# Design review: a nanobody against a putative HNHc nuclease

The target is a putative HNHc nuclease from Levilactobacillus, possibly shown here as one domain of the full protein. HNH nucleases are a widespread family of enzymes that cut nucleic acids.

Target sequence: MQLFLPVEKDPDGKLLINLSDVDPPTRRIIAGNVGQLAEIKFDDGRHISADQRKKVFALLHEIDRWSGNYVMDVTEHQMKYMFLRQRGLYEEFSLSNCSLEMASRFIEFLLGFCFAYNVPIATKVVDSIREQYGWDMYCLRYHCCMICGAHADIAHVHAVGIGRNRQTISHIGNYVMALCRKHHQEQHSKGIVTFMQDNQLKGVKVTSEVAKMLKLGNWRQEQGEDVEV

The binder is a nanobody of 117 residues, numbered sequentially along the chain.

Starting design: EVQLVESGGGLVQTGGSLRLSCTASGSLFFFAELGWYRQVPGTQYELVAGITARGSIEYEDSVKGRFTISRDNAKNTLYLQMNSLKPEDTGMYYCAGEGIGGFSYSWGQGTQVTVSS

In silico complex, binder last:
Amino acid sequence: MQLFLPVEKDPDGKLLINLSDVDPPTRRIIAGNVGQLAEIKFDDGRHISADQRKKVFALLHEIDRWSGNYVMDVTEHQMKYMFLRQRGLYEEFSLSNCSLEMASRFIEFLLGFCFAYNVPIATKVVDSIREQYGWDMYCLRYHCCMICGAHADIAHVHAVGIGRNRQTISHIGNYVMALCRKHHQEQHSKGIVTFMQDNQLKGVKVTSEVAKMLKLGNWRQEQGEDVEV
Amino acid sequence: EVQLVESGGGLVQTGGSLRLSCTASGSLFFFAELGWYRQVPGTQYELVAGITARGSIEYEDSVKGRFTISRDNAKNTLYLQMNSLKPEDTGMYYCAGEGIGGFSYSWGQGTQVTVSS
């Protein structure tokens, strides 16, 4: 659940969130989760940049051509509708003046849509988005090369400890990348450090969420528990 | 918010057929993946059949060749055609999916499938 609410400060310096405009069912859910962890992101007053607008319209253009609409206003409306409704948001936003954070989230959504529906993305658009907006996670999920977008396999970047074999090594604390055959061969010829520097890659840290998504086999044993769902 | 509603369950004899429907309250484009799950009460959910936005289909081994998943985007409906039903197919069948960017939706009430010997 994600909400966009103003934050107030009380005299004791505590942060307060006004729930008066939140619907009663959602207020009940919040009340039932007091004491749990929440993520708070602040709008720092910055607005959508010219660079972000270019990325939004580049992705919308790719979606528009792929769908056969050839009417950018229709495609923009459809994507905004999906983005807002999926998140339980009802307030429209403008690509001329929305917050920088809203624009970033919308770009992340548009990119996710392109991956989910196999919308082709031009190389220069890939170059402008790489390592941003969830690009790396989408590439891992859909087996697309983090550099060029072609079909890829998952490659491990680092191993833990000397003397361990790959079958018993925890993937938590290691990194993975999605690389096509060409770029995997480049990694082999240059070595991993030079390859990552030349391509400005950081890889993706293997967290529990990443391991689950990629179905990596040793993750649960290293955490010391079996989880039944 | 998009919701999923299952229908089409019932009582059927071994060897019979049923067609399950799952109607979305919004566009199926909200879903990167959609699937049918089943549960015998007191057990874990098991994926029966899945379909991605890209059209990739996966079946649980015991239903391959007997069940067919399909989607009708114009009707916002996911289908499961179940043929050659066996008593082990008995259970509550649910439609569920993952949204764009891994967003999870609440599951529906399910539809009961009962296969008698």
């Amino acid at each position: 659940m994600q909400l966009f609410l103003p934050v107030e400060k009380d005299p004791d310096g505590k942060l307060l969130i006004n729930l008066s405009d939140v619907d009663p069912p959602t207020r009940r859910i919040i009340a039932g989760n007091v004491g749990q962890l929440a993520e708070i992101k602040f709008d720092d007053g910055r607005h959508i940049s010219a660079d972000q607008r270019k990325k939004v319209f580049a992705l919308l253009h790719e979606i528009d051509r792929w769908s056969g609409n050839y009417v950018m206003d229709v495609t923009e409306h459809q994507m905004k509708y999906m983005f807002l409704r999926q998140r339980g948001l009802y307030e429209e936003f403008s690509l001329s003046n929305c917050s920088l954070e809203m624009a970033s989230r919308f770009i992340e959504f548009l990119l996710g849509f392109c991956f989910a529906y196999n919308v082709p993305i031009a190389t220069k658009v890939v170059d402008s988005i790489r390592e941003q907006y969830g690009w790396d996670m989408y590439c891992l999920r859909y087996h697309c090369c983090m550099i060029c977008g072609a079909h890829a396999d998952i490659a491990h970047v680092h191993a833990v400890g000397i003397g361990r074999n790959r079958q018993t090594i925890s993937h938590i604390g290691n990194y993975v990348m999605a690389l096509c055959r060409k770029h995997h061969q480049e990694q082999h010829s240059k070595g991993i450090v030079t390859f990552m520097q030349d391509n400005q890659l950081k890889g993706v840290k293997v967290t529990s969420e990443v391991a689950k998504m990629l179905k990596l086999g040793n993750w649960r044993q290293e955490q010391g528990e079996d989880v039944e769902v | 918010e998009v919701q999923l509603v299952e229908s089409g369950g019932g009582l059927v004899q071994t060897g019979g057929s049923l067609r399950l429907s799952c109607t979305a309250s919004g566009s199926l484009f909200f879903f990167a993946e959609l699937g049918w799950y089943r549960q015998v009460p007191g057990t874990q959910y098991e994926l029966v059949a899945g379909i991605t936005a890209r059209g990739s289909i996966e079946y649980e081994d015991s239903v391959k060749g007997r069940f067919t998943i399909s989607r009708d985007n114009a009707k916002n409906t996911l289908y499961l055609q179940m043929n050659s039903l066996k008593p082990e197919d008995t259970g509550m069948y649910y439609c569920a999916g993952e949204g764009i960017g891994g967003f999870s939706y609440s599951w529906g009430q399910g539809t009961q499938v009962t296969v008698s010997s």

The site is mostly helical. Target residues F109, G112, F113 and Y117 form a greasy patch, with M82, R85 and Q86 on one side and R141 and Y142 on another. In the starting model, binder residues F29 and F30 in CDR1 lie against Y117 and M82, while A53 and R54 in CDR2 cover Y117, N118 and Y142. In CDR3, I100 sits on the greasy patch, F103 rests on Q86, and E98 forms a salt bridge with R141.

Structures and binding effects alike are computed, the latter from how a model rates each interface; nothing here is measured.

## Round 1: F31->L

This round makes one CDR1 substitution, F31->L. It ranks worse, so the starting design remains the working design. F31 has only a slight contact with the target's Y117, and L31 has no placement the model trusts. Leucine is smaller and lacks the aromatic ring, which may weaken even that light contact, but so small a contact explains little.

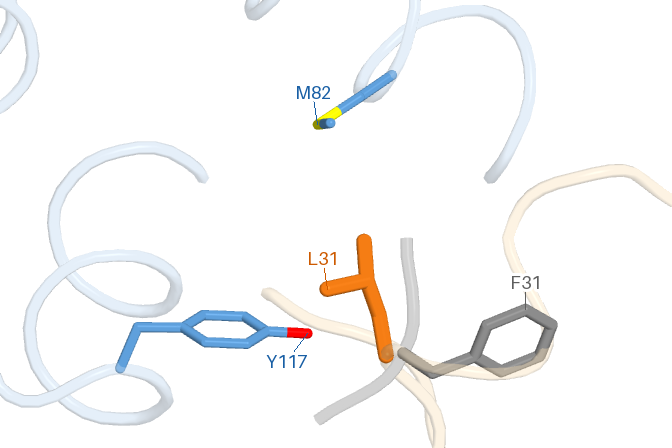
F31->L in CDR1, with the old side chain in gray, the new one in orange and target residues M82 and Y117 in blue. Only one of the repeated predictions is pictured each time, with dashes for its possible hydrogen bonds; some don't hold up in repeat predictions, and the text doesn't count them.

## Round 2: I100->L with G102->E

Two CDR3 substitutions come together, I100->L and G102->E. The pair ranks about the same as the working design, which stays in place. L100 keeps its backbone H-bond to the target's Q86 and its packing on F109 and F113, but loses contact with G112 and Y117. E102 only grazes Q86 and Y138. Leucine is as greasy as isoleucine, which probably explains why the patch tolerates it. The pose shifts too, so neither substitution can be judged alone.

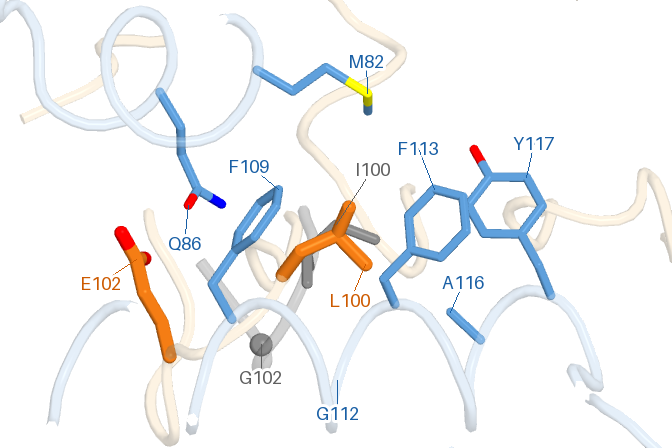
I100->L and G102->E in CDR3, with target residues M82, Q86, F109, G112, F113, A116 and Y117.

## Round 3: F30->T with G102->E

Here F30->T in CDR1 is combined with G102->E in CDR3. Computed binding goes down, and the working design is unchanged. F30 packs on the target's Y81, M82 and R85; the model cannot place T30 or E102 with confidence. Threonine is smaller and more polar than phenylalanine, so lost greasy contact is a plausible cause. G102->E was also present in the previous round's even result, which points some suspicion at T30 without proving it.

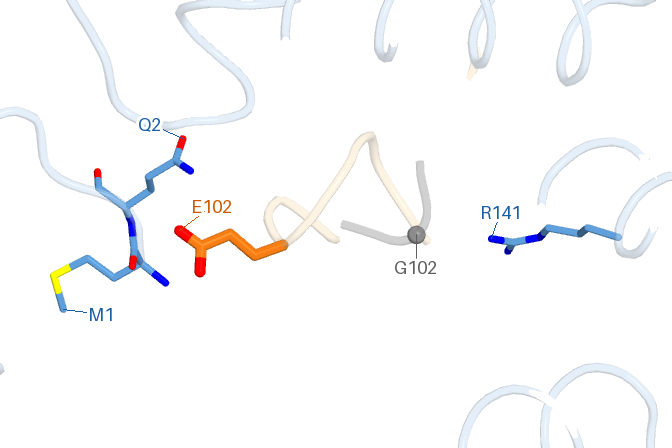
G102->E laid onto the earlier design's pose, with target residues M1, Q2 and R141.

## Round 4: I57->T

The single substitution is I57->T, in CDR2. It ranks better and becomes the working design. Neither I57 nor T57 holds a steady contact with the target, so the gain is not explained by direct contact. The pose does shift: V2 now packs on R87, L28 packs on Y81, and G26 makes a backbone H-bond to Y90. In exchange, F29 loses its contacts with Y117, and R54 no longer packs on Y142.

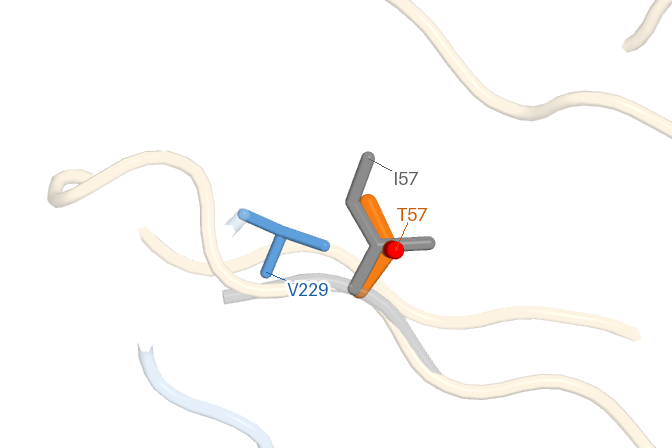
I57->T in CDR2, with the old binder laid onto the new pose and target residue V229.

## Round 5: F30->N

F30->N changes one CDR1 residue of the new working design. It ranks far worse and is not carried forward. In this pose F30 packs on the target's M82, while the model finds no reliable position for N30. A small polar side chain replaces a large aromatic one, and with neighboring F29 making no steady contact of its own, little nearby seems able to compensate.

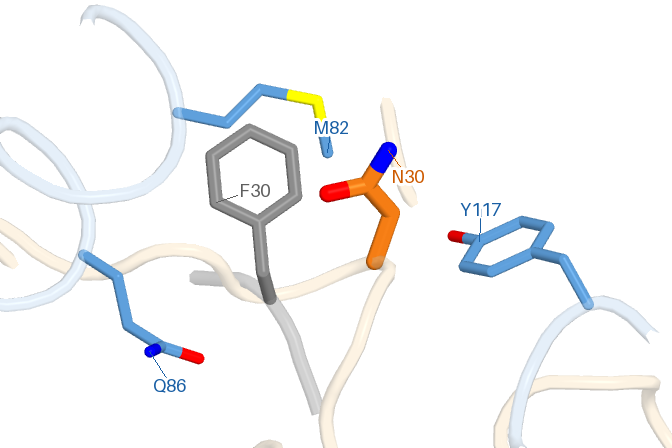
F30->N laid onto the earlier design's pose, with target residues M82, Q86 and Y117.

## Round 6: F30->N with E58->K

F30->N returns, now alongside E58->K in CDR2. The pair ranks far worse, and the working design stands. E58 forms a salt bridge with the target's K215, and lysine would set a positive charge near another. That likely does not help, but F30->N alone already ranks far worse, so this round cannot show what K58 adds. Neither new side chain is placed confidently.

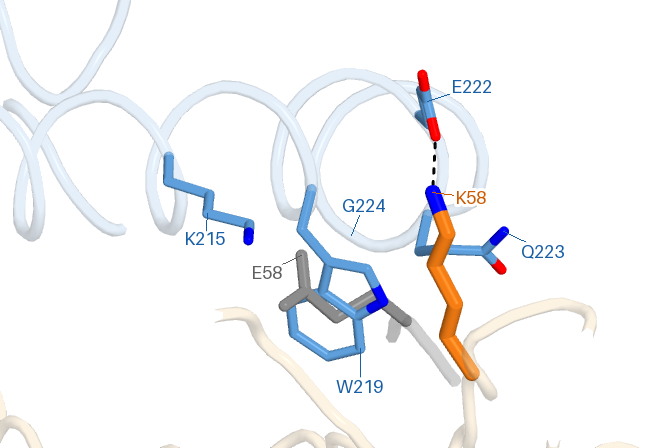
E58->K in CDR2, with target residues K215, W219, E222, Q223 and G224.

## Round 7: A32->G

This round trims one CDR1 side chain, A32->G. Computed binding goes down sharply, leaving the working design as it was. A32 makes only a faint contact with the target's Y142, and G32 is not modelled with confidence. Losing one methyl group from so light a contact does not account for a drop this large.

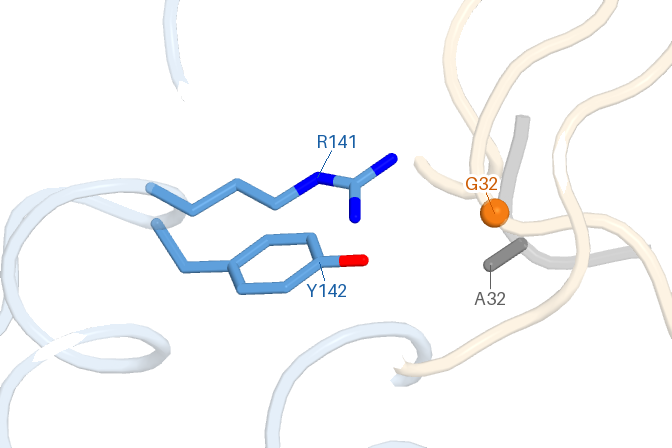
A32->G in CDR1, with target residues R141 and Y142.

## Round 8: F29->L with F30->N

Two adjacent CDR1 residues change, F29->L and F30->N. Together they rank better and become the working design. L29 packs on the target's M82 and Y117 and makes a backbone H-bond to Y117, where F29 had no steady contact. N30 still packs on M82 and adds a side-chain H-bond to its backbone. On the same background N30 alone ranks far worse, so it appears to need L29 beside it; perhaps the leucine supplies the greasy contact that asparagine cannot. F29->L alone is untested.

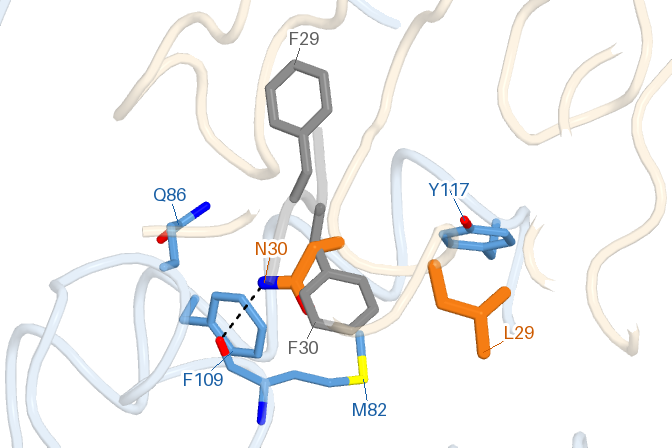
F29->L and F30->N in CDR1, with target residues M82, Q86, F109 and Y117.

## Round 9: E58->K

E58->K in CDR2 is now tried alone. It ranks worse, and the working design is kept. Both E58 and K58 pack on the target's W219, so that contact does not separate them. Lysine does reverse the charge close to the target's K215 and R220, a likely source of repulsion. The pose also moves: L29 no longer packs on Y117, and R54 loses its side-chain H-bond to the backbone of F115.

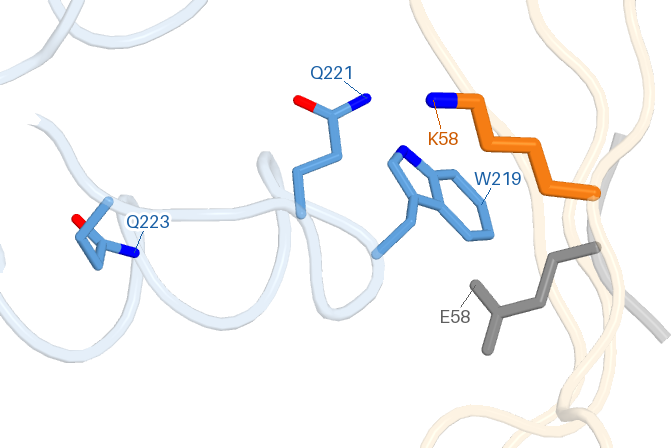
E58->K in CDR2, with target residues W219, Q221 and Q223.

## Round 10: G26->R with F103->G

G26->R in CDR1 is paired with F103->G in CDR3. The result ranks far worse, so nothing is carried forward. R26 brings a positive charge close to the target's R85. At the other site, F103 packs on Q2, Q86 and R87, while G103 has only weak contact there. Like charges and a lost aromatic side chain could both hurt, but the round cannot divide the blame.

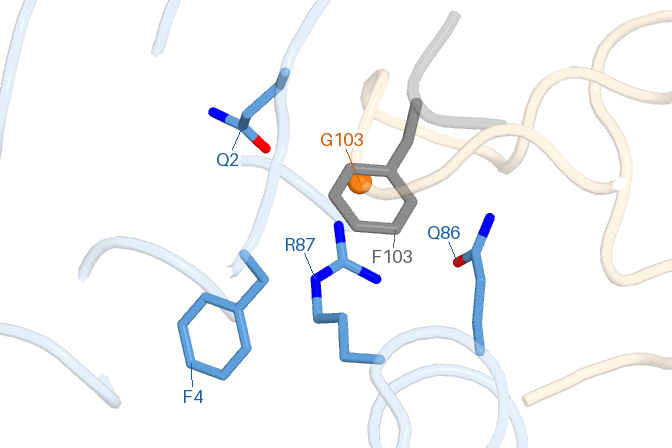
F103->G in CDR3, with target residues Q2, F4, Q86 and R87.

## Round 11: E98->Q with G99->N

Two neighboring CDR3 residues change, E98->Q and G99->N. The design ranks about the same, and the working design remains. Q98 swaps the salt bridge with the target's R141 for an H-bond, while N99 packs on Q86, which G99 only grazes. A weaker polar contact may be offset by a new one, though the two effects cannot be separated.

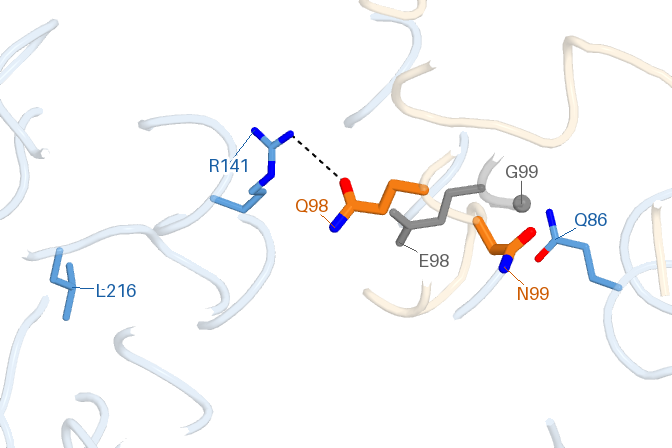
E98->Q and G99->N in CDR3, with target residues Q86, R141 and L216.

## Round 12: G99->R

The substitution is G99->R, in CDR3. It ranks far better and becomes the working design. R99 packs on the target's Q86, and its side chain H-bonds to the Q86 backbone. The long polar side chain probably reaches a partner that glycine has no side chain to meet. Elsewhere, N30 H-bonds to Q86, A32 makes a backbone H-bond to R220, and E58 H-bonds to Q221. L29 stops packing on Y117, and R54 loses its H-bond to F115; both losses also occur with K58, so they do not settle a ranking by themselves.

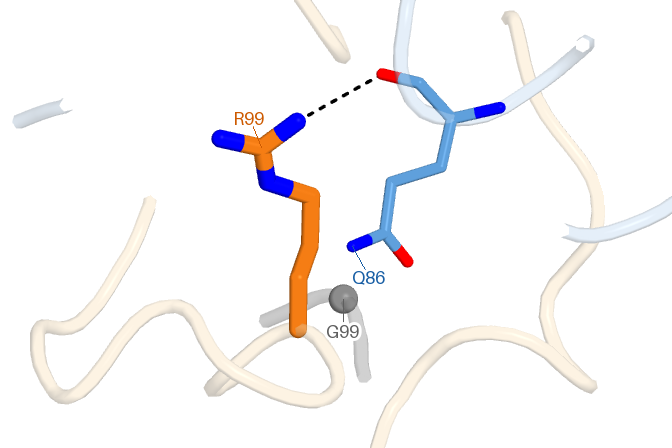
G99->R in CDR3, with target residue Q86.

## Round 13: G50->E

G50->E places an acid at the edge of CDR2. It ranks worse, and the working design holds. E50 forms a salt bridge with the target's R220, yet A32 loses its backbone H-bond to that residue. E33 gives up its packing on W219 and R220 and pairs with K215 instead. The larger charged side chain seems to gain one contact by disturbing others.

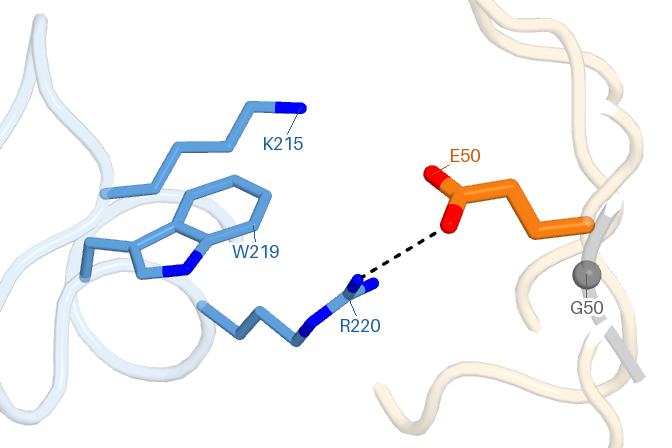
G50->E in CDR2, with target residues K215, W219 and R220.

## Round 14: L34->F

One CDR1 residue changes, L34->F. Computed binding goes down, and the working design is unchanged. Both side chains touch the target's W219 only lightly, so direct contact explains little. A32 loses its backbone H-bond to R220, and E58 loses its contacts with Q221. The bulkier ring may be pushing its neighbors out of place.

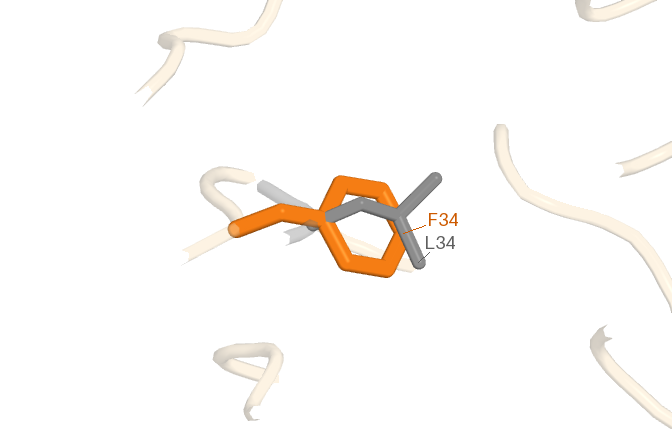
L34->F in CDR1, with no target residue close enough to be drawn.

## Round 15: E98->Y

In CDR3, E98->Y replaces an acid with an aromatic residue. It ranks far worse, so the working design stays. Y98 packs on the target's R141, Y142 and M213, but the salt bridge with R141 is gone. L29 and N30 also lose their H-bonds to Y117 and M82. Greasy contact appears a poor substitute for a charge facing an arginine.

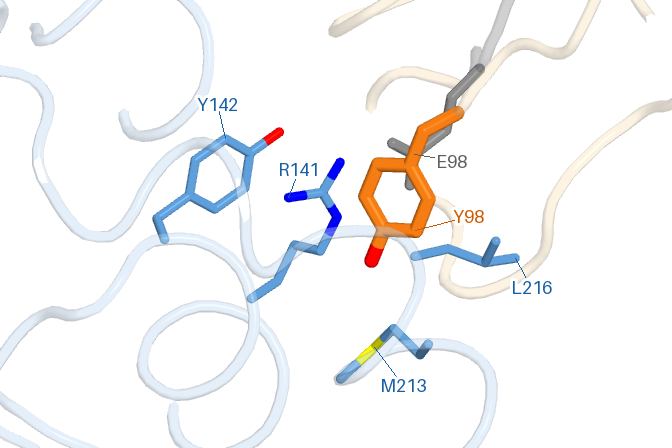
E98->Y in CDR3, with target residues R141, Y142, M213 and L216.

## The overall best

The best design is the one from G99->R. It carries F29->L, F30->N, I57->T and G99->R, and ranks far better than the starting design.

Final design: EVQLVESGGGLVQTGGSLRLSCTASGSLLNFAELGWYRQVPGTQYELVAGITARGSTEYEDSVKGRFTISRDNAKNTLYLQMNSLKPEDTGMYYCAGERIGGFSYSWGQGTQVTVSS

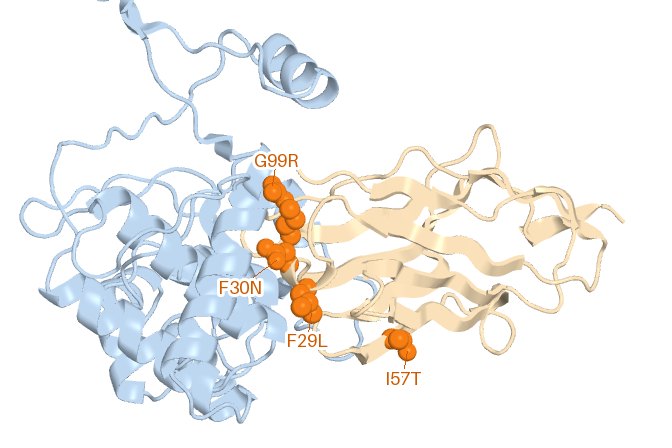
The whole final complex, with the target in pale blue, the binder in pale orange and the side chains that differ from the start as orange spheres.

## What this target wants from a binder

The predictions favor a CDR3 that combines charge, reach and grease. Position 99 wants a long polar side chain that can H-bond to the backbone of the target's Q86; arginine gives the largest gain. Position 98 favors an acid facing R141. Glutamine ranks evenly when paired with N99, but tyrosine does badly. Position 100 wants a greasy residue for F109, G112 and F113, and leucine seems tolerable there, though it was tested only alongside E102. An aromatic residue at 103 looks useful, with the doubt that its loss was tested only together with R26.

In CDR1, positions 29 and 30 are best read as a pair: leucine for contact with Y117, and asparagine for M82 and Q86. Asparagine beside the original F29 is predicted to be costly. F31, A32 and L34 are best left alone, even though direct contacts do not fully explain why.

In CDR2, position 58 favors an acid near K215, R220 and Q221, and lysine there is best avoided. Position 50 favors a small residue, since a new salt bridge does not rescue the glutamate. Threonine at 57 helps for reasons the contacts leave open. More broadly, it is prudent to keep added positive charge away from R85, K215 and R220, though the evidence at R85 comes from a paired change.